Client: The target is the RNA polymerase sigma factor 70 region 4 type 2 domain-containing protein from Chitinophagaceae.

Target sequence: MNTPWKNIAEGQRDAYSKVYLLLYTRFYNYGLKFTPDETVVEDAIQEVLLSIWVDRRQLTGIANPEAYFFSSFRNNLFRKLKALSKQLPAEMIEPEPEFARDAILIDQEIHHELRARLQKALDSLTARQREAIFLRFYEGLSYEDVAEALGITTKATYKIVARALLELKGNMSLPLTVLLALLRHAH

Starting binder: DFTYEEAYKKLKKLAKKKKKAKIRYKFIFGDEDIDSLSDDEAYEKLKSYSNNPIHWKMLKRFIKRYQ

Folding the sequences together gives this model.
């Protein structure tokens, strides 16, 4: 457990305030990948951030709090989105929230032509592949942490990311090393 | 929208009834008895907490959710 989380568990308000700001920004950006409804996203953020403080003494039992709270936020947001969708006439199978096709944005510092090519290649991925790429390369989560956030195995996560990278490499006709460098400029 | 005085009064009232409001109140104003702070002291603490505009926005949303 890194120093900010240990300090929160010990009741340090300034540590919590710093983590609050950082997680708010990250969860807001991530939540908008699933829905344009800022109110629903902010409601999910508020509930998760409050739980960090309320249950702070239990943080010492969490191996990786960032991954845990990304999963918690994702689950909270999906519950809210599913509840809203039930107000519509629907078949027995309700649609799951999906990471939007054009949700990943590339830094403007990347040359316009290359940025457009990468964006188009990202749009060709499945929703799950785009989400895994975002969590792995933009949020910088380890494969284990992405797996926890998505509720799947680490092995499955590695396969999803590997397939996504292979598809991107093929669509862009770039060496993998160049592709990985470009993905660090996504958000 | 709320003034700082309105937000303080509403949060104080909610903190007497709701556990989550009491926790948020104590985070902002300290662990002392809810009625032990003068209005001026409470106002200054709320102003300091609300220096972060995200804190202020989310506090207002919290209060509105429980009205």
């Amino acid at each position: 457990m890194n120093t900010p989380w240990k300090n929160i568990a010990e009741g340090q308000r300034d540590a919590y305030s710093k983590v609050y700001l950082l997680l708010y920004t990250r969860f807001y950006n991530y939540g908008l990948k699933f829905t344009p409804d800022e109110t629903v996203v902010e409601d999910a953020i508020q509930e998760v951030l409050l739980s960090i403080w309320v249950d702070r003494r239990q943080l010492t039992g969490i191996a990786n709090p960032e991954a845990y709270f990304f999963s918690s936020f994702r689950n909270n947001l999906f519950r809210k989105l599913k509840a809203l969708s039930k107000q519509l006439p629907a078949e027995m199978i309700e649609p799951e929230p999906e990471f939007a096709r054009d949700a990943i944005l590339i830094d403007q510092e990347i040359h316009h032509e290359l940025r457009a090519r990468l964006q188009k290649a990202l749009d060709s991925l499945t929703a799950r592949q785009r989400e895994a790429i975002f969590l792995r390369f933009y949020e910088g989560l380890s494969y284990e942490d992405v797996a926890e956030a998505l509720g799947i195995t680490t092995k499955a996560t590695y396969k999803i990311v590997a397939r996504a990278l292979l598809e991107l490499k093929g669509n862009m006709s770039l060496p993998l090393t160049v592709l990985l460098a470009l993905l660090r400029h996504a958000h | 929208d709320f003034t700082y005085e309105e937000a303080y009064k509403k949060l104080k009232k909610l903190a007497k009834k709701k556990k989550k409001a009491k926790i948020r109140y104590k985070f902002i104003f300290g662990d002392e008895d809810i009625d032990s702070l003068s209005d001026d002291e409470a106002y200054e603490k709320l102003k300091s907490y609300s220096n972060n505009p995200i804190h202020w926005k989310m506090l207002k949303r919290f209060i509105k959710r429980y009205q």

Consultant: Every structure and outcome we discuss is computed, not measured.

Client: The first trial makes Arg24Glu/Ile54Leu/Arg61Lys/Phe62Leu in the binder. What happens?

Consultant: A large predicted loss. In the starting binder, Arg24 on helix 2 only grazes the target. On helix 4, Ile54 rests against target Leu21 and Tyr24, Phe62 against target Gln46, and Arg61 forms salt bridges with target Glu42 and Asp43. The variant cannot be placed reliably, so no single swap can be blamed.

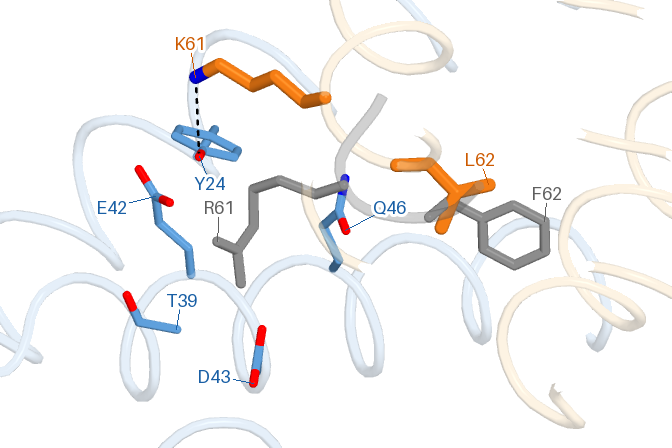
Arg61Lys/Phe62Leu near target Tyr24, Thr39, Glu42, Asp43 and Gln46, with old side chains gray, new ones orange and target residues blue. The close-ups each come from a single predicted structure, whose polar contacts are dashed; only those that persist from model to model count as bonds in the text.

Client: What about Ile54Leu/Arg61Ser/Phe62Tyr?

Consultant: Computed binding goes down, again with an uncertain placement. Serine lacks the charge and reach of the binder's Arg61, which also hydrogen-bonds to the backbone of target Thr39. That may matter, but the swaps cannot be separated.

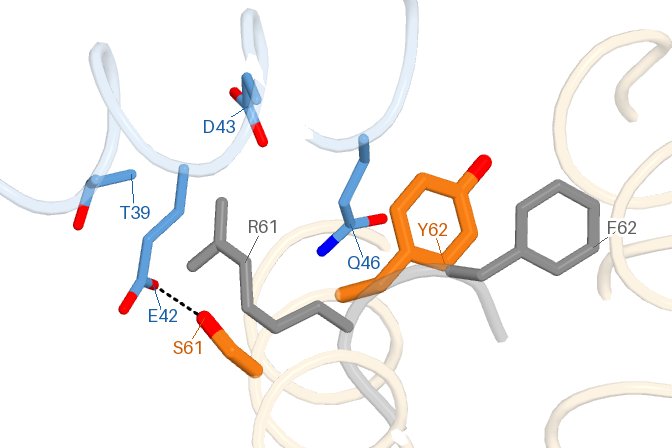
Arg61Ser/Phe62Tyr beside target Thr39, Glu42, Asp43 and Gln46.

Client: And Lys26Glu, on the binder's helix 2?

Consultant: It comes out ahead in the prediction and becomes the best design so far. Either residue makes a backbone hydrogen bond with target Arg13, so removing a positive charge near that arginine may be what helps. Binder Asn52 and His55 also gain contact with target Leu21, while binder Met58 loses a backbone hydrogen bond with target Gln46.

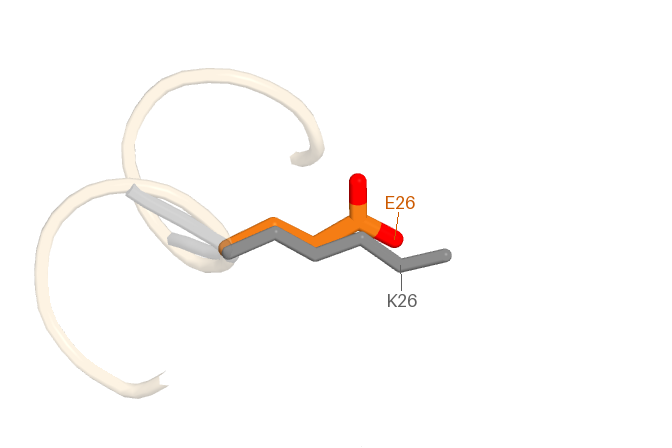
Lys26Glu, with no target residue close enough to draw.

Client: With Glu26 in place, what does Arg65Lys do?

Consultant: Computed binding is essentially unchanged, and the swap is not kept. Both side chains on this helix 4 site form a salt bridge with target Glu47 and lie near the like charge of target Lys80, so either seems to serve.

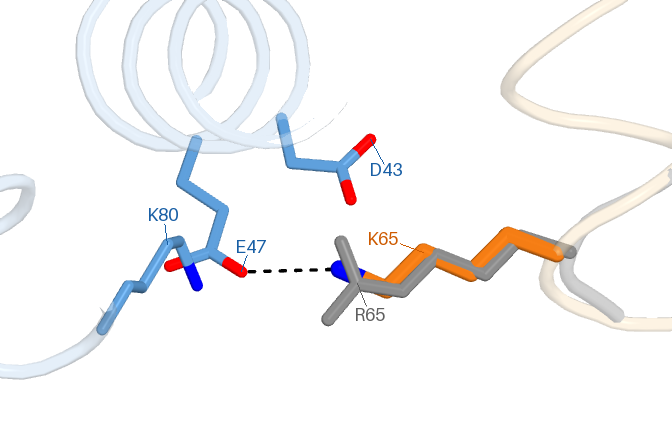
Arg65Lys with target Asp43, Glu47 and Lys80.

Client: How does Glu26Gln/His55Arg/Arg65Lys fare?

Consultant: It comes out about level in the prediction, so the best design so far stays. Binder Gln26 retains the backbone bond with target Arg13, hinting that a negative charge is not essential there. Binder Arg55 still touches target Tyr20 but gives up the histidine's contact with Leu21, and binder Lys65 still pairs with target Glu47.

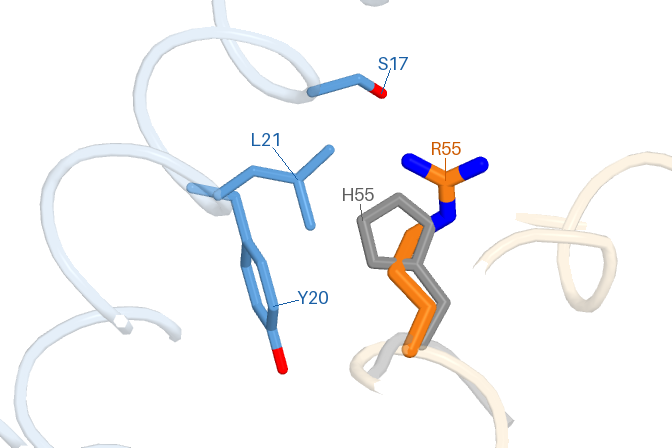
His55Arg beside target Ser17, Tyr20 and Leu21.

Client: And Arg24Tyr/Asp31Ser/His55Tyr/Arg65Lys?

Consultant: A predicted gain, and all four swaps are carried forward. Binder Tyr55 lies against target Tyr20 and Leu21, as histidine did, and adds a hydrogen bond to the backbone of target Ser17. Binder Tyr24 and the loop residue Ser31 make no lasting contact, giving up a hydrogen bond to target Gln46 and a salt bridge to target Arg13, respectively. A ring that both packs and hydrogen-bonds makes Tyr55 a plausible contributor, but nothing isolates it.

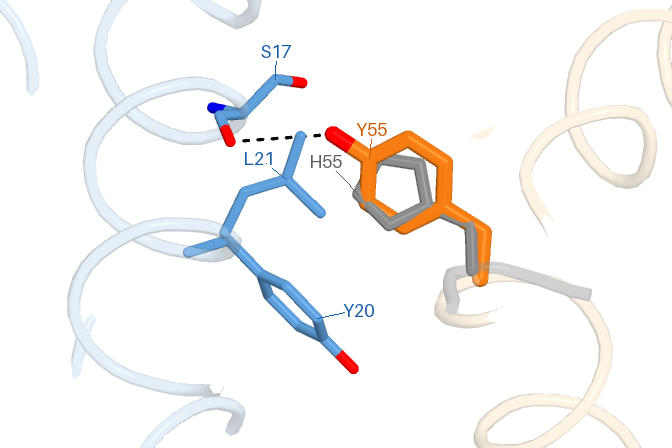
His55Tyr beside target Ser17, Tyr20 and Leu21.

Client: What comes of Ile23Met/Phe27Leu/Tyr55Asp/Arg61Trp?

Consultant: Computed binding drops sharply. Binder Met23 and Leu27 keep their predecessors' packing and add backbone hydrogen bonds. But binder Asp55 only brushes target Tyr20, and binder Trp61 trades the salt bridges for a hydrogen bond to target Asp43 and contact with Gln46 and Glu47. The helix 4 swaps look like the likelier cause.

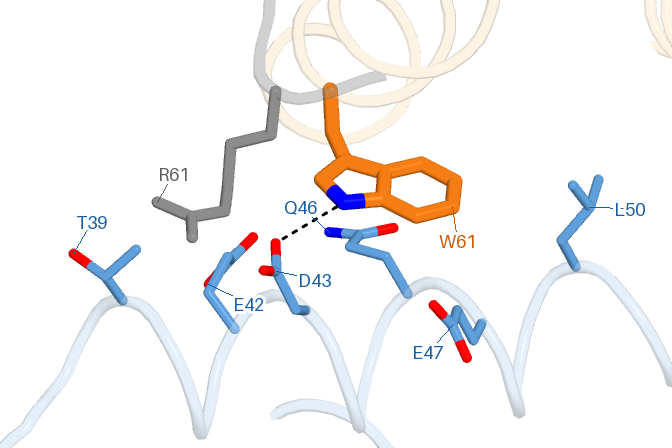
Arg61Trp among target Thr39, Glu42, Asp43, Gln46, Glu47 and Leu50.

Client: What does Arg61Tyr do alone?

Consultant: It is predicted to weaken binding greatly. The binder's new ring touches target Glu42, Asp43 and Gln46 and hydrogen-bonds to Asp43, but the salt bridges are gone. The binder shifts, and its Tyr55 loses hold of target Ser17 and Tyr20. I infer that a neutral ring cannot replace a positive charge at this acidic patch.

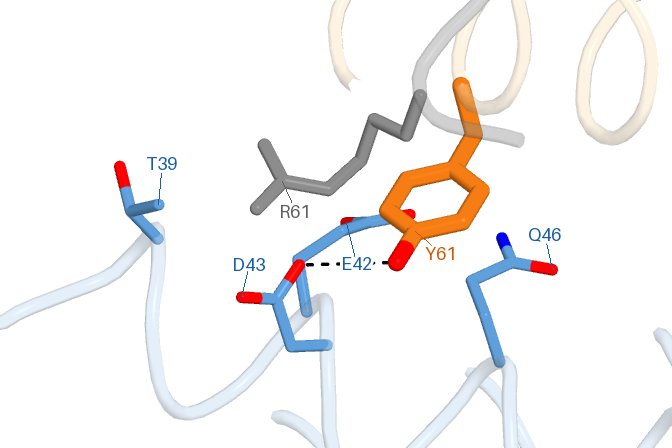
Arg61Tyr with target Thr39, Glu42, Asp43 and Gln46.

Client: How about Lys20Tyr/Ile23Val/Phe27Gln, all on the binder's helix 2?

Consultant: A large predicted gain, making this the best design so far. Binder Tyr20 covers target Val54 as well as Leu50. Binder Val23 sits against target Tyr16, Leu50 and Trp53, whereas isoleucine met Val54. Binder Gln27 leaves target Trp53, stays against Arg13 and Tyr16, and hydrogen-bonds to Ser17.

The binder's Lys19 now touches target Val54, and its Tyr24 hydrogen-bonds to target Tyr20 and Gln46. The helix seems better seated, though this trial cannot apportion the credit.

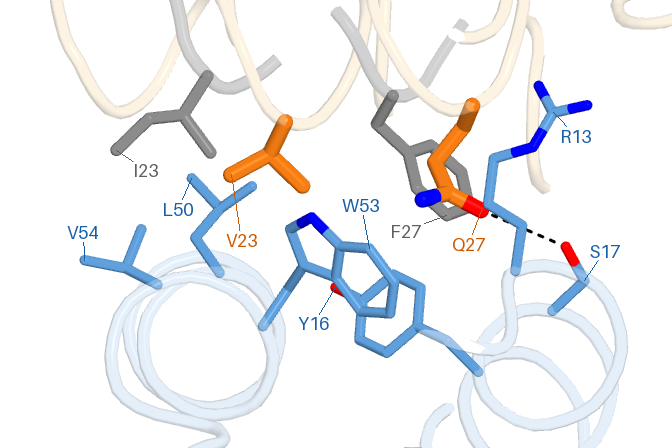
Ile23Val/Phe27Gln among target Arg13, Tyr16, Ser17, Leu50, Trp53 and Val54.

Client: What if Val23Ile reverses one of those swaps?

Consultant: That falls far behind in the prediction. Binder Ile23 returns to target Val54, leaving Tyr16, Leu50 and Trp53, and binder Glu26 and Gln27 lose their hydrogen bonds with target Arg13 and Ser17. Isoleucine is just one carbon larger, which suggests a tight hydrophobic niche where extra bulk unseats the neighbours.

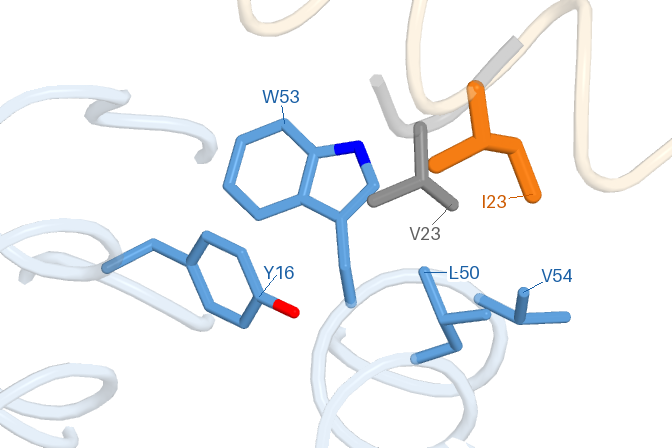
Val23Ile with target Tyr16, Leu50, Trp53 and Val54.

Client: And Glu26Leu/Lys57Ile/Phe62Val?

Consultant: Computed binding goes down steeply, with no dependable placement. In the best design so far, Glu26 hydrogen-bonds to target Trp53, Lys57 bonds to target Tyr24 and Glu42, and Phe62 lies against target Gln46 and Leu50. Greasy replacements cannot make those polar bonds, and valine has less reach than phenylalanine. Any of these could contribute.

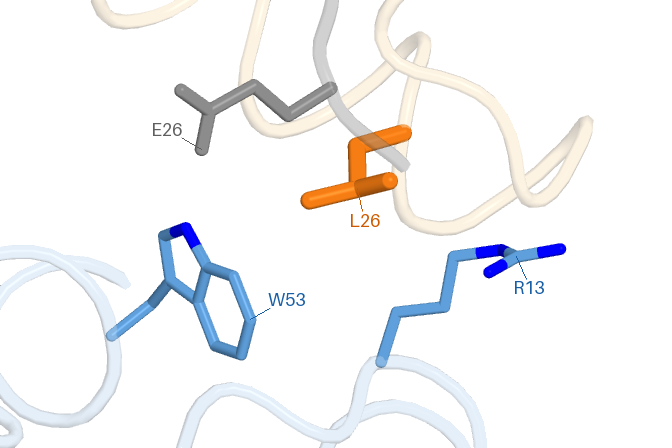
Glu26Leu beside target Arg13 and Trp53.

Client: What is the effect of Arg61Ala?

Consultant: The predicted loss is large. Binder Ala61 makes no persistent contact, forfeiting the links to target Thr39, Glu42 and Asp43 while little else changes. Since both a small and a bulky neutral residue fall behind here, the arginine's charge and hydrogen bonding probably matter more than its size.

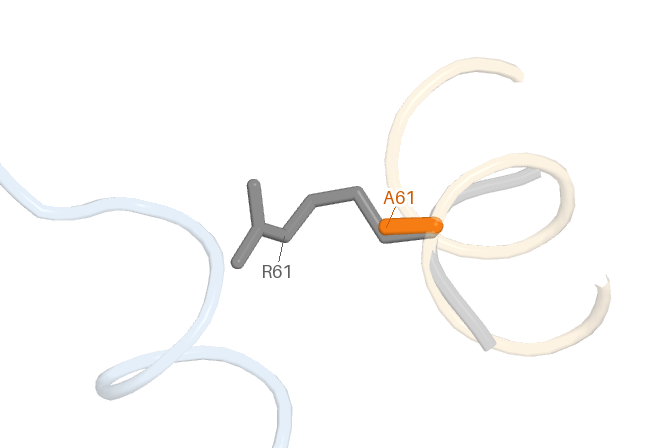
Arg61Ala, with the old binder laid onto the new pose and no target residue close enough to draw.

Client: And Gln27Tyr?

Consultant: It is predicted to weaken binding. Binder Tyr27 keeps the glutamine's contacts, including the hydrogen bond to target Ser17, and also reaches target Trp53. However, binder Val23 slips off target Tyr16 and Leu50 toward Val54. The ring may crowd the valine out of its niche, costing more than it adds.

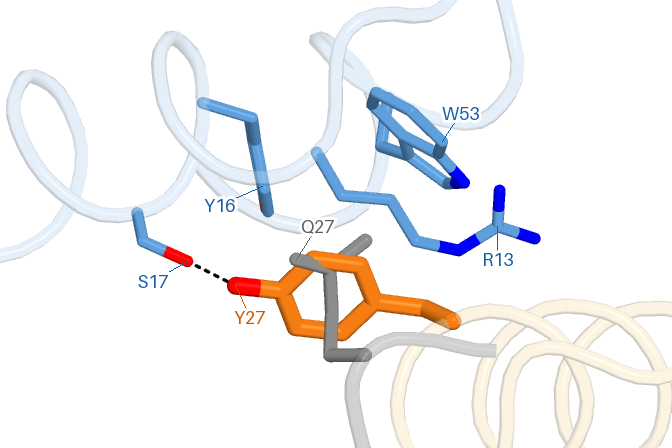
Gln27Tyr with target Arg13, Tyr16, Ser17 and Trp53.

Client: What happens with the binder's Tyr20Phe?

Consultant: Computed binding goes down. Either ring rests on target Leu50 and Val54, though with phenylalanine, binder Gln27 loses its hydrogen bond to target Ser17. The hydroxyl seems to matter, but the contacts do not show why.

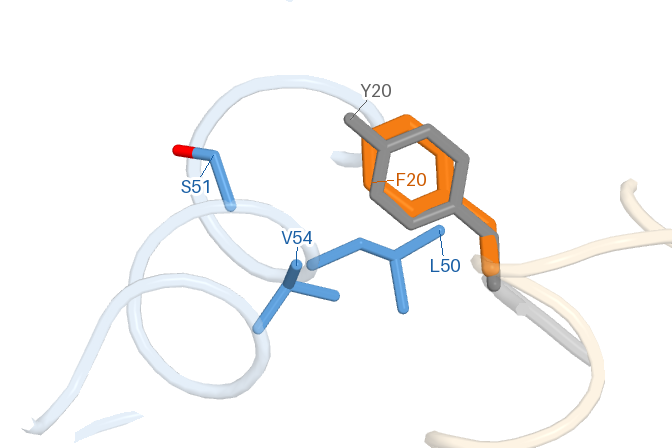
Binder Tyr20Phe near target Leu50, Ser51 and Val54.

Client: How does Val23Leu/Arg61Tyr/Lys65Ala do?

Consultant: It comes out far behind in the prediction, and its position on the target is uncertain. The swaps enlarge the binder's snug valine and remove the charges that pair with target Glu42, Asp43 and Glu47. Arg61Tyr alone gave a large predicted loss earlier, so this says little about the other two.

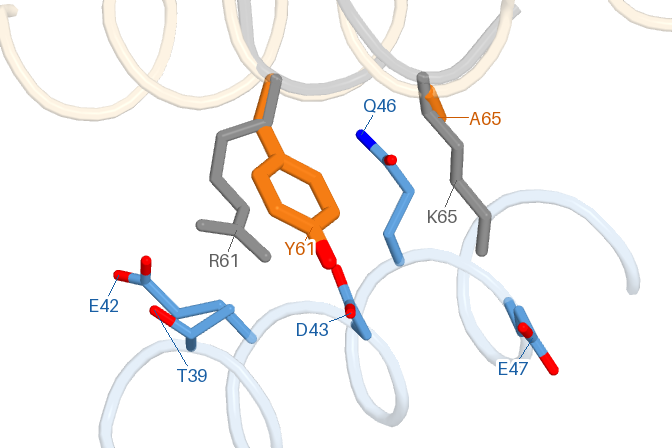
Arg61Tyr/Lys65Ala, with the variant laid onto the earlier design's pose, near target Thr39, Glu42, Asp43, Gln46 and Glu47.

Client: And Tyr24Trp/Glu26Tyr/Arg61Asn?

Consultant: This brings a large predicted loss, with no trustworthy placement. Tryptophan lacks the hydroxyl of binder Tyr24, which hydrogen-bonds to target Tyr20 and Gln46. Tyrosine adds bulk where binder Glu26 meets target Trp53, and asparagine cannot form the salt bridges of binder Arg61. Losing the arginine might be enough to explain it.

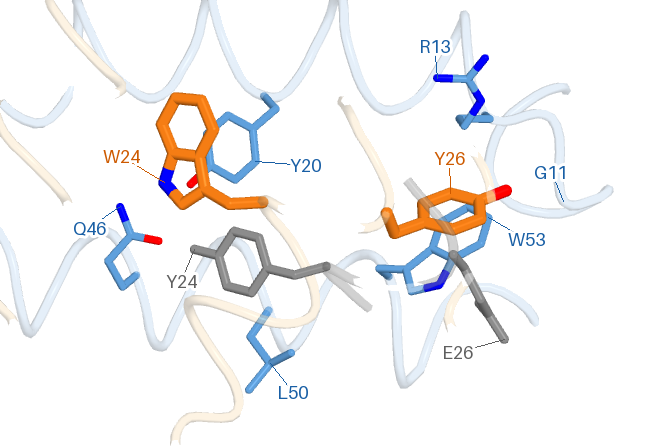
Tyr24Trp/Glu26Tyr near target Gly11, Arg13, Tyr20, Gln46, Leu50 and Trp53.

Client: Which design is best overall?

Consultant: The one carrying Lys20Tyr/Ile23Val/Arg24Tyr/Lys26Glu/Phe27Gln/Asp31Ser/His55Tyr/Arg65Lys. It is predicted to bind far better than the start, and its interface is modelled with confidence.

Final binder: DFTYEEAYKKLKKLAKKKKYAKVYYEQIFGSEDIDSLSDDEAYEKLKSYSNNPIYWKMLKRFIKKYQ

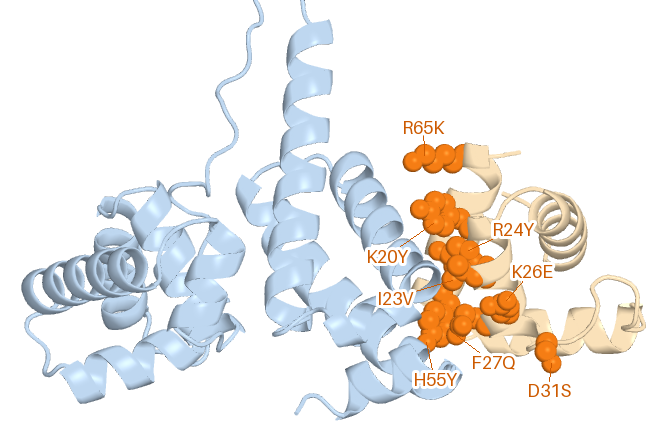
The whole final complex, with the target pale blue, the binder pale orange and side chains that differ from the start as orange spheres.

Client: So what does this target want from a binder?

Consultant: On the binder's helix 2, the predictions favor a small hydrophobic valine at 23, against target Tyr16, Leu50 and Trp53. Around it, they favor tyrosine over phenylalanine at 20, glutamine over tyrosine at 27, and glutamate over lysine at 26. Binder Tyr24 adds hydrogen bonds, though its own effect is never isolated.

On helix 4, they favor arginine at 61, facing target Glu42 and Asp43. The binder's Lys57 and Lys65 supply further salt bridges, and arginine seems to serve equally at 65. Its Ile54, Tyr55, Met58 and Phe62 provide hydrophobic packing along target Tyr20, Leu21, Tyr24, Ile45, Gln46 and Leu50, although their separate contributions are untested.

The predictions argue against extra bulk at binder positions 23 and 27, and against a neutral residue at 61, even one that makes new contacts.